Nanobody edits against a putative bacterial gamma-glutamylcyclotransferase

The target was a bacterial protein annotated as a putative gamma-glutamylcyclotransferase. The site was a surface of loops and short helical stretches, rich in aromatic residues and isoleucines, and the binder was a 115-residue nanobody. All structures here were modeled, so read every effect on binding as a prediction and not a measurement.

Target sequence: MADIFTYGSLMYTPVWNTVASGGYKKSFATLENYVRRAVINQEYPVVLPQKNSVGVKGVVYFAVNQTDIRRLDEFEGIYYIRKREPVILENMKTIHAEVYILNDIYSAIASDEEWDQSHFEKSGITIFLTNYNGFSR

Starting nanobody: QVQLQESGGGLVQAGGSLRLSCAVSGIDLSRFDMYWYRQAPGKQRELVAIIFIRGNIIYADSAKGRFTISRDNTKNTVYLQMDNLKPEDTAVYYCNAAKRYEAYWGQGTQVTVSS

Co-folded model of the target and the binder:
């Protein structure tokens, strides 16, 4: 089992439910020492290390079982690796959660632009869910 | 069956040029981001250049101004033109086709630049 920090499409329940089968408690959290960037030509983001950044706001899902973790690994694909990182909860407690960060070998896919979360909420979720049907669970 | 086959490597004098080719079969390369990486002995594999699906291009700092990536979708082939070669360019050069859920690697071609 692991706590999973999300900062992109998986923050949203409709997306999460296409990947994971379990119900999990969740909370807002902040990932420090990372920045979130748009992926070149894509609707989804990556995070990459940046010391002394303001941090990345996201959602942590608690105690995710190993079956769902394997499904999350498959959903995220080859541009990401899962790494254990400290995140700060709303109550200011620090926990160690697993985060899908940019795989260094594919670092060139990260643009210099911030990911437009508002655009994703307004239209990107629908586009993403319409196009996401490519692997079985 | 997907295959990426690099060719065009060899021994060249410093200041010389080589053109690498990556012939692709089993996939349509126009649907992938296409990469050139290199790996010198004892070092980590490093990016040289990428040409994205939409045609935009990024070069590593070590390659800028000397190397040119291109693709020919009708021949299903990606190229790396390498000019003004330096001894530090000596490495095995790898072609990679990637998108979010699929990646394919060639077996590499040796480039050796003598001083």
């Amino acid at each position: 089992m692991a706590d999973i920090f999300t900062y992109g499409s998986l923050m949203y329940t409709p997306v999460w439910n296409t990947v994971a089968s379990g119900g999990y408690k969740k909370s807002f959290a902040t990932l420090e020492n990372y920045v979130r960037r748009a992926v070149i030509n894509q609707e989804y983001p990556v995070v990459l290390p940046q010391k002394n950044s303001v941090g990345v706001k996201g959602v942590v899902y608690f105690a995710v079982n190993q079956t769902d973790i394997r499904r999350l690994d498959e959903f995220e694909g080859i541009y990401y690796i899962r790494k254990r990182e400290p995140v700060i909860l709303e109550n200011m407690k620090t926990i160690h959660a697993e985060v899908y960060i940019l795989n260094d070998i594919y670092s060139a896919i990260a643009s210099d632009e911030e990911w437009d979360q508002s655009h994703f909420e307004k239209s990107g979720i629908t586009i993403f869910l319409t196009n996401y049907n490519g692997f079985s669970r | 069956q997907v295959q990426l086959q690099e060719s065009g490597g060899g021994l060249v004098q410093a200041g010389g040029s080589l053109r690498l080719s990556c012939a692709v079969s089993g996939i349509d390369l126009s649907r992938f981001d296409m990469y050139w990486y290199r790996q010198a002995p004892g070092k980590q594999r490093e990016l040289v250049a990428i040409i994205f699906i939409r045609g935009n291009i990024i070069y590593a700092d070590s390659a800028k101004g000397r190397f040119t990536i291109s693709r020919d979708n009708t021949k299903n082939t990606v190229y790396l033109q390498m000019d003004n070669l330096k001894p530090e360019d000596t490495a095995v050069y790898y072609c990679n086709a990637a998108k979010r859920y699929e990646a394919y690697w060639g077996q590499g071609t040796q480039v050796t630049v003598s001083s």

Numbering runs sequentially along each chain, not by an antibody scheme. At the start, the binder's CDR3 lay against target residues 75 to 79, its CDR2 covered I40, N41 and I109, and its CDR1 and framework met I105 and Y106. Each variant was built on and compared with the template, meaning the best design up to that point.

Weaker binding was computed for F52V, in CDR2. The phenylalanine had rested against target I40 and I109, whereas valine only grazed I40 and N41. The shorter side chain probably could not span the two isoleucines.

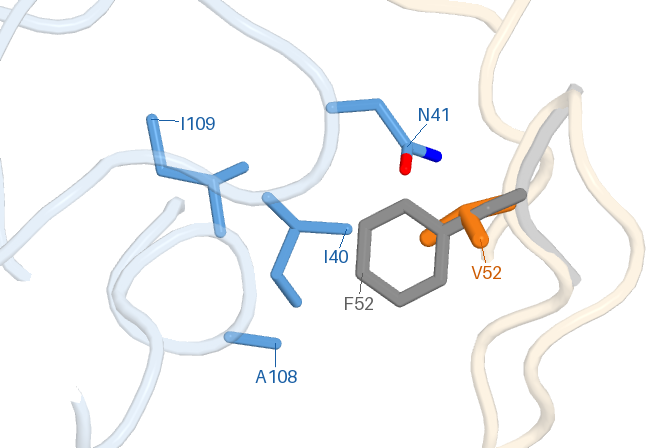
F52V near target I40, N41, A108 and I109, with the old side chain in gray, the new one in orange and target residues in blue. Here and below, any dashes link polar atoms that lie close in one sampled model; only those that persist from model to model count as bonds in the text.

R54N, also in CDR2, appeared to impair binding in the model. Arginine had lain against target N41, and asparagine hydrogen bonded to it instead. An exposed hydrogen bond competes with water, so it may not have repaid the lost packing.

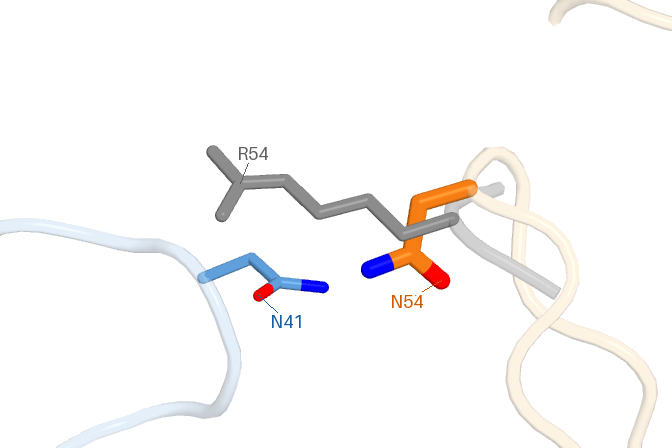
R54N beside target N41.

One would expect the variant combining F52V with the CDR3 edits N96F and E102V to bind far more weakly than the template. No reliable pose emerged, so the new contacts were unknown. N96 and E102 had only brushed target Y106 and I78, respectively. F52V had already hurt alone, but the further damage could not be assigned to either added edit.

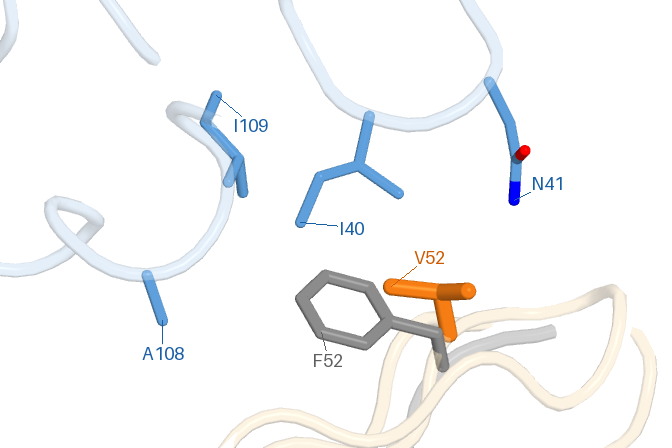
F52V from the triple variant, with target I40, N41, A108 and I109.

R100F in CDR3 was expected to lower affinity sharply. The arginine had packed against target Y44 and Y79, formed a salt bridge with E76, and hydrogen bonded to the backbone of F75 and E76, while its own backbone paired with that of I78. The phenylalanine variant could not be placed with confidence. A ring is greasy enough for the tyrosines but has no charge or hydrogen-bond donors, which likely explained the loss.

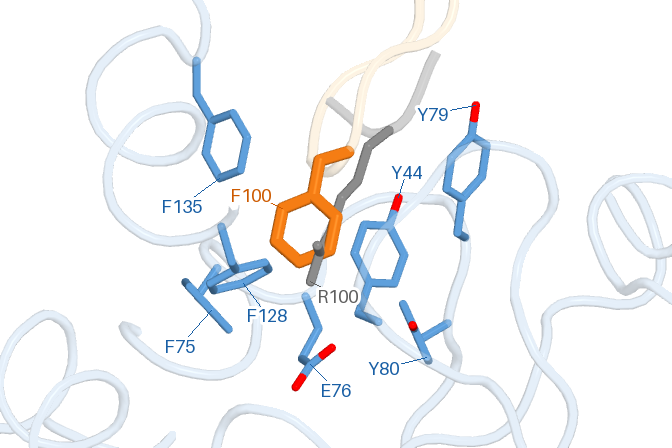
R100F among target Y44, F75, E76, Y79, Y80, F128 and F135.

The sequence containing E102R was predicted to bind more tightly. Glutamate had scarcely reached target I78, while arginine hydrogen bonded to the backbone of R137, the last residue of the target chain. Binder R100 also picked up contact with target F128. A long, positive donor plausibly suited the backbone oxygens there better than an acid did. This variant became the template.

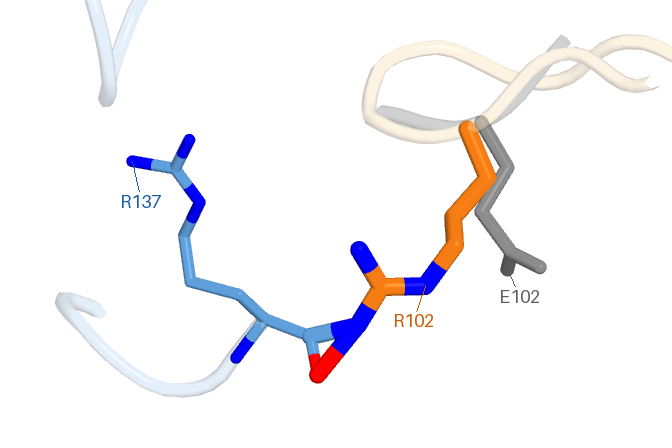
E102R next to target R137.

For R100H, the computed result was much weaker binding. No trustworthy pose was found to compare with arginine's network around target F75 and E76. Histidine can donate hydrogen bonds, but it is shorter and mostly neutral, so it presumably could not stand in for the salt bridge.

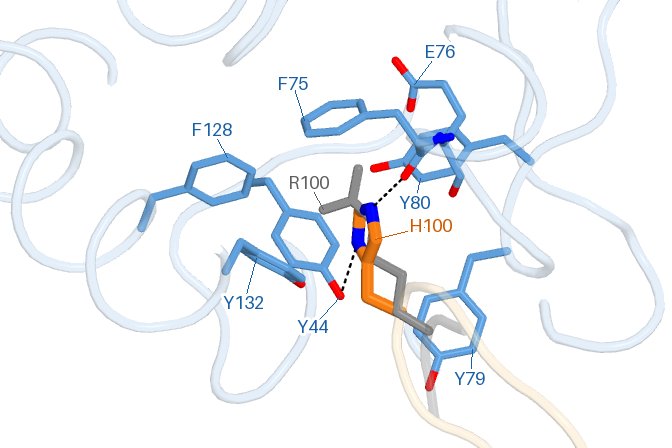
R100H with target Y44, F75, E76, Y79, Y80, F128 and Y132.

Modeling I58K in CDR2 suggested enhanced binding. Isoleucine had sat at the very edge of target I40 and A108. Lysine packed against both and hydrogen bonded to the backbone of A108 and A110. Its hydrocarbon stem apparently supplied the packing while its amine reached the carbonyls. I58K joined E102R in the template.

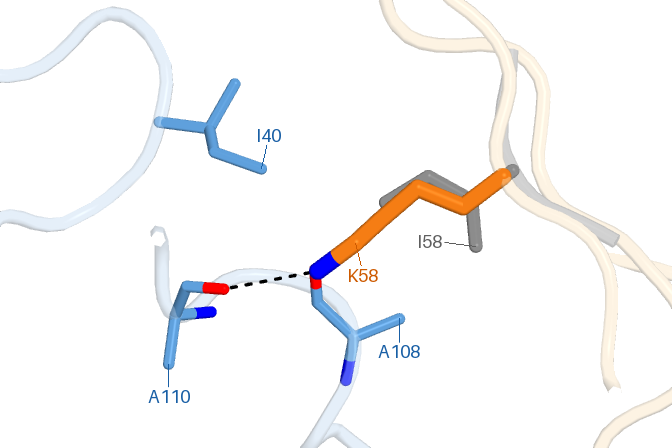
I58K with target I40, A108 and A110.

The F52G variant would be expected to bind far more weakly. Glycine kept no consistent contact where the ring had met target I40 and I109. Binder N56 gained contact with I40, but K58 lost both its packing there and its hydrogen bonds to A108 and A110. This suggested that F52 also helped hold the neighboring CDR2 contacts in place.

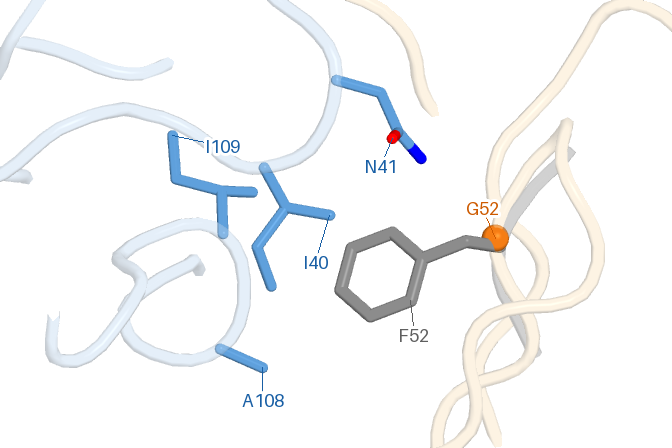
F52G with target I40, N41, A108 and I109.

R100V was predicted to cause a large drop in affinity. Valine retained the backbone pairing with target I78 and some packing against Y79, but lost Y44, the salt bridge and the hydrogen bonds to F75 and E76. Main-chain pairing was evidently not enough without arginine's reach and charged tip.

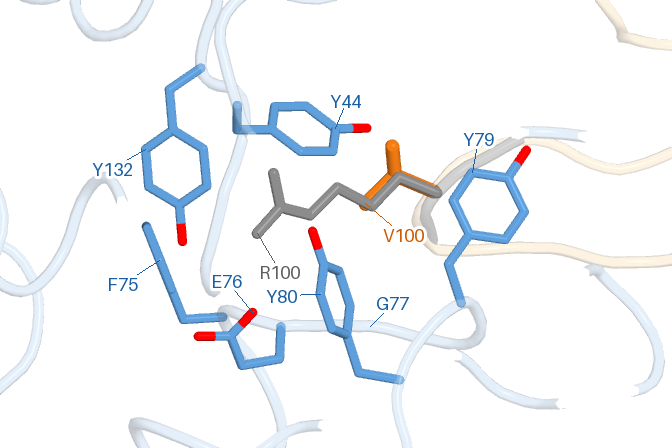
R100V with target Y44, F75, E76, G77, Y79, Y80 and Y132.

With Y35V in CDR1, the modeled binder held the target more loosely. Tyrosine had leaned against target Y106, and valine made no lasting contact. It was probably too short to replace that aromatic pairing.

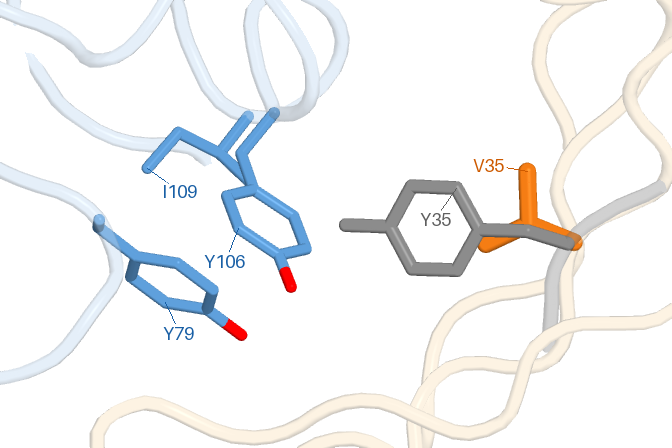
Y35V with target Y79, Y106 and I109.

Computed binding was about the same with A103G in CDR3. Alanine and glycine both just skimmed target I78 and Y106, so the methyl group seemed to contribute little. The edit was not kept, and the template still carried only I58K and E102R.

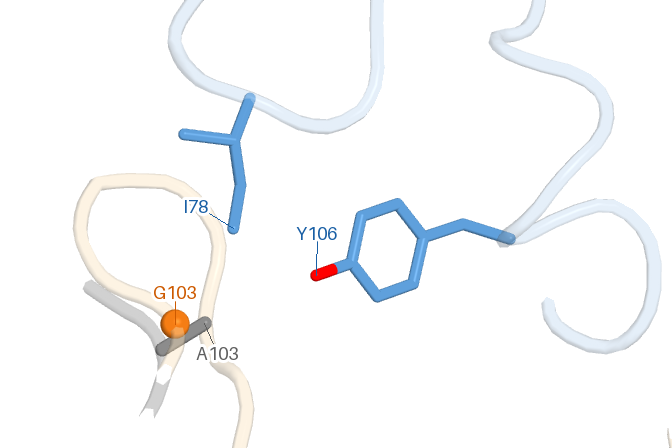
A103G near target I78 and Y106.

Modeled together, R100M, Y101W and A103P appeared to impair binding severely. The variant gave no dependable pose. In the template, Y101 had hydrogen bonded to the backbone of target F75 and lain against F75, G77 and R137, while A103 was peripheral. Losing R100 was a likely cause, given the single edits there, but the tryptophan and proline could not be judged separately.

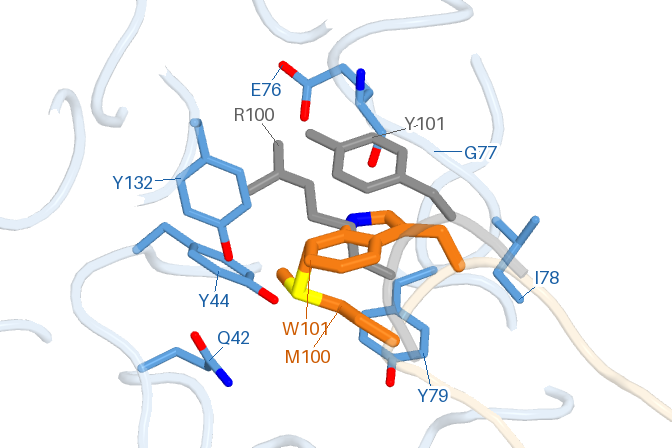
Y101W and R100M, with the variant laid onto the earlier design's pose, near target Q42, Y44, E76, G77, I78, Y79 and Y132.

One would expect the variant with K99N, Y101W and A103G to bind more tightly than the template. Tryptophan kept the hydrogen bond to the backbone of target F75, added one to that of E74, and packed against Y132 and F135 in place of tyrosine's former partners. Position 99 stayed marginal to I78 and Y79, and position 103 to I78 and Y106. The contacts pointed toward the larger ring, and A103G alone had been neutral, but no variant separated Y101W from K99N. All three edits entered the template.

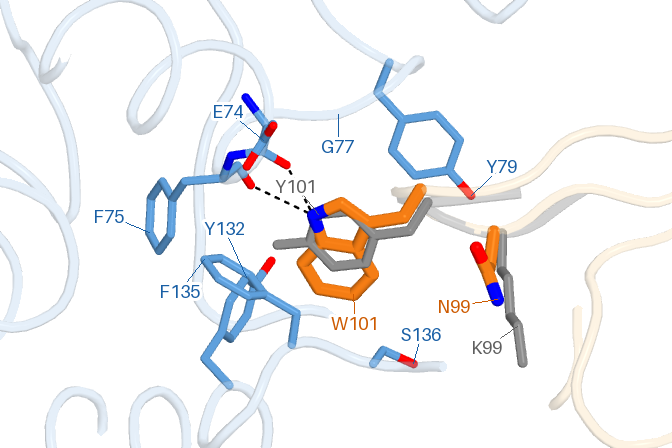
Y101W and K99N with target E74, F75, G77, Y79, Y132, F135 and S136.

N99F was expected to reduce affinity greatly. Asparagine had hardly met target I78 and Y79, whereas phenylalanine packed against Q42. Binder R100 gained a backbone hydrogen bond to Y79, but W101 lost its bond to E74. The ring may have shifted CDR3, although these contact changes did not fully explain so large a loss.

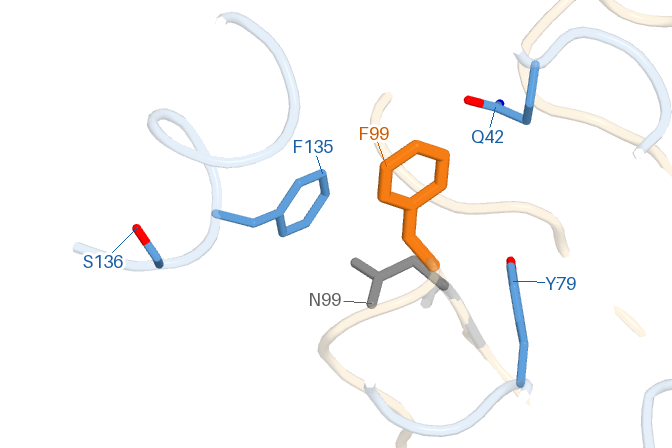
N99F with target Q42, Y79, F135 and S136.

The sequence containing F52Y, A98L and R100Y bound far more loosely in the prediction. Its pose was too uncertain to read. The edits altered the ring against target I40 and I109, enlarged an alanine touching Y106, and removed the salt bridge to E76. R100Y fitted the earlier pattern, but none of the three was tested alone.

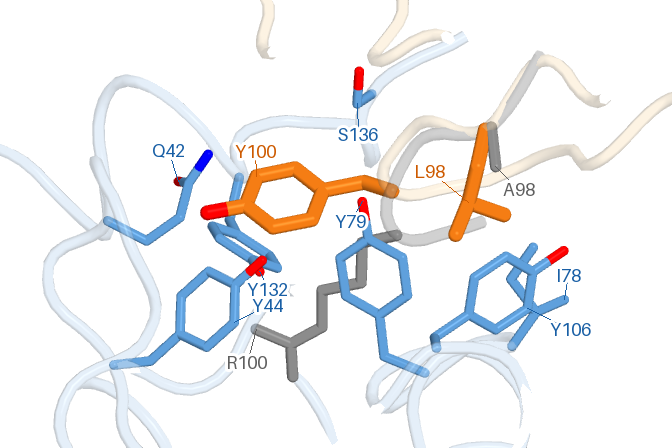
R100Y and A98L, with the variant laid onto the earlier design's pose, near target Q42, Y44, I78, Y79, Y106, Y132 and S136.

The best design overall carried I58K, K99N, Y101W, E102R and A103G. It was predicted to bind far better than the start, with a confidently modeled interface.

Final nanobody: QVQLQESGGGLVQAGGSLRLSCAVSGIDLSRFDMYWYRQAPGKQRELVAIIFIRGNIKYADSAKGRFTISRDNTKNTVYLQMDNLKPEDTAVYYCNAANRWRGYWGQGTQVTVSS

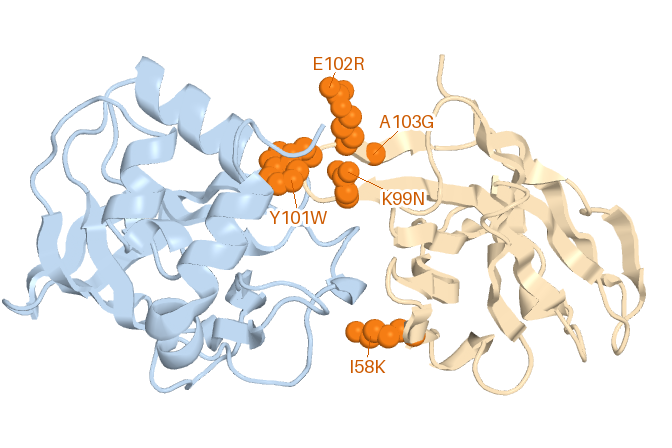
The whole final complex, with the target in pale blue, the binder in pale orange and side chains that differ from the start as orange spheres.

Against this target, the predictions favored arginine at binder position 100 above all, with its stem against target Y44 and Y79 and its tip at F75 and E76. They favored aromatic rings at 52, against target I40 and I109, and at 35, against Y106. Long, positive side chains were preferred at 54, 58 and 102, although the R102 hydrogen bond was not among the final design's main contacts. Tryptophan at 101 fitted target Y132 and F135, but helped only as part of a combination. Binder Y37 and W105 met target I105 at both start and finish and were never tested. The models argued against replacing R100, shrinking F52 or Y35, or putting a bulky ring at 99.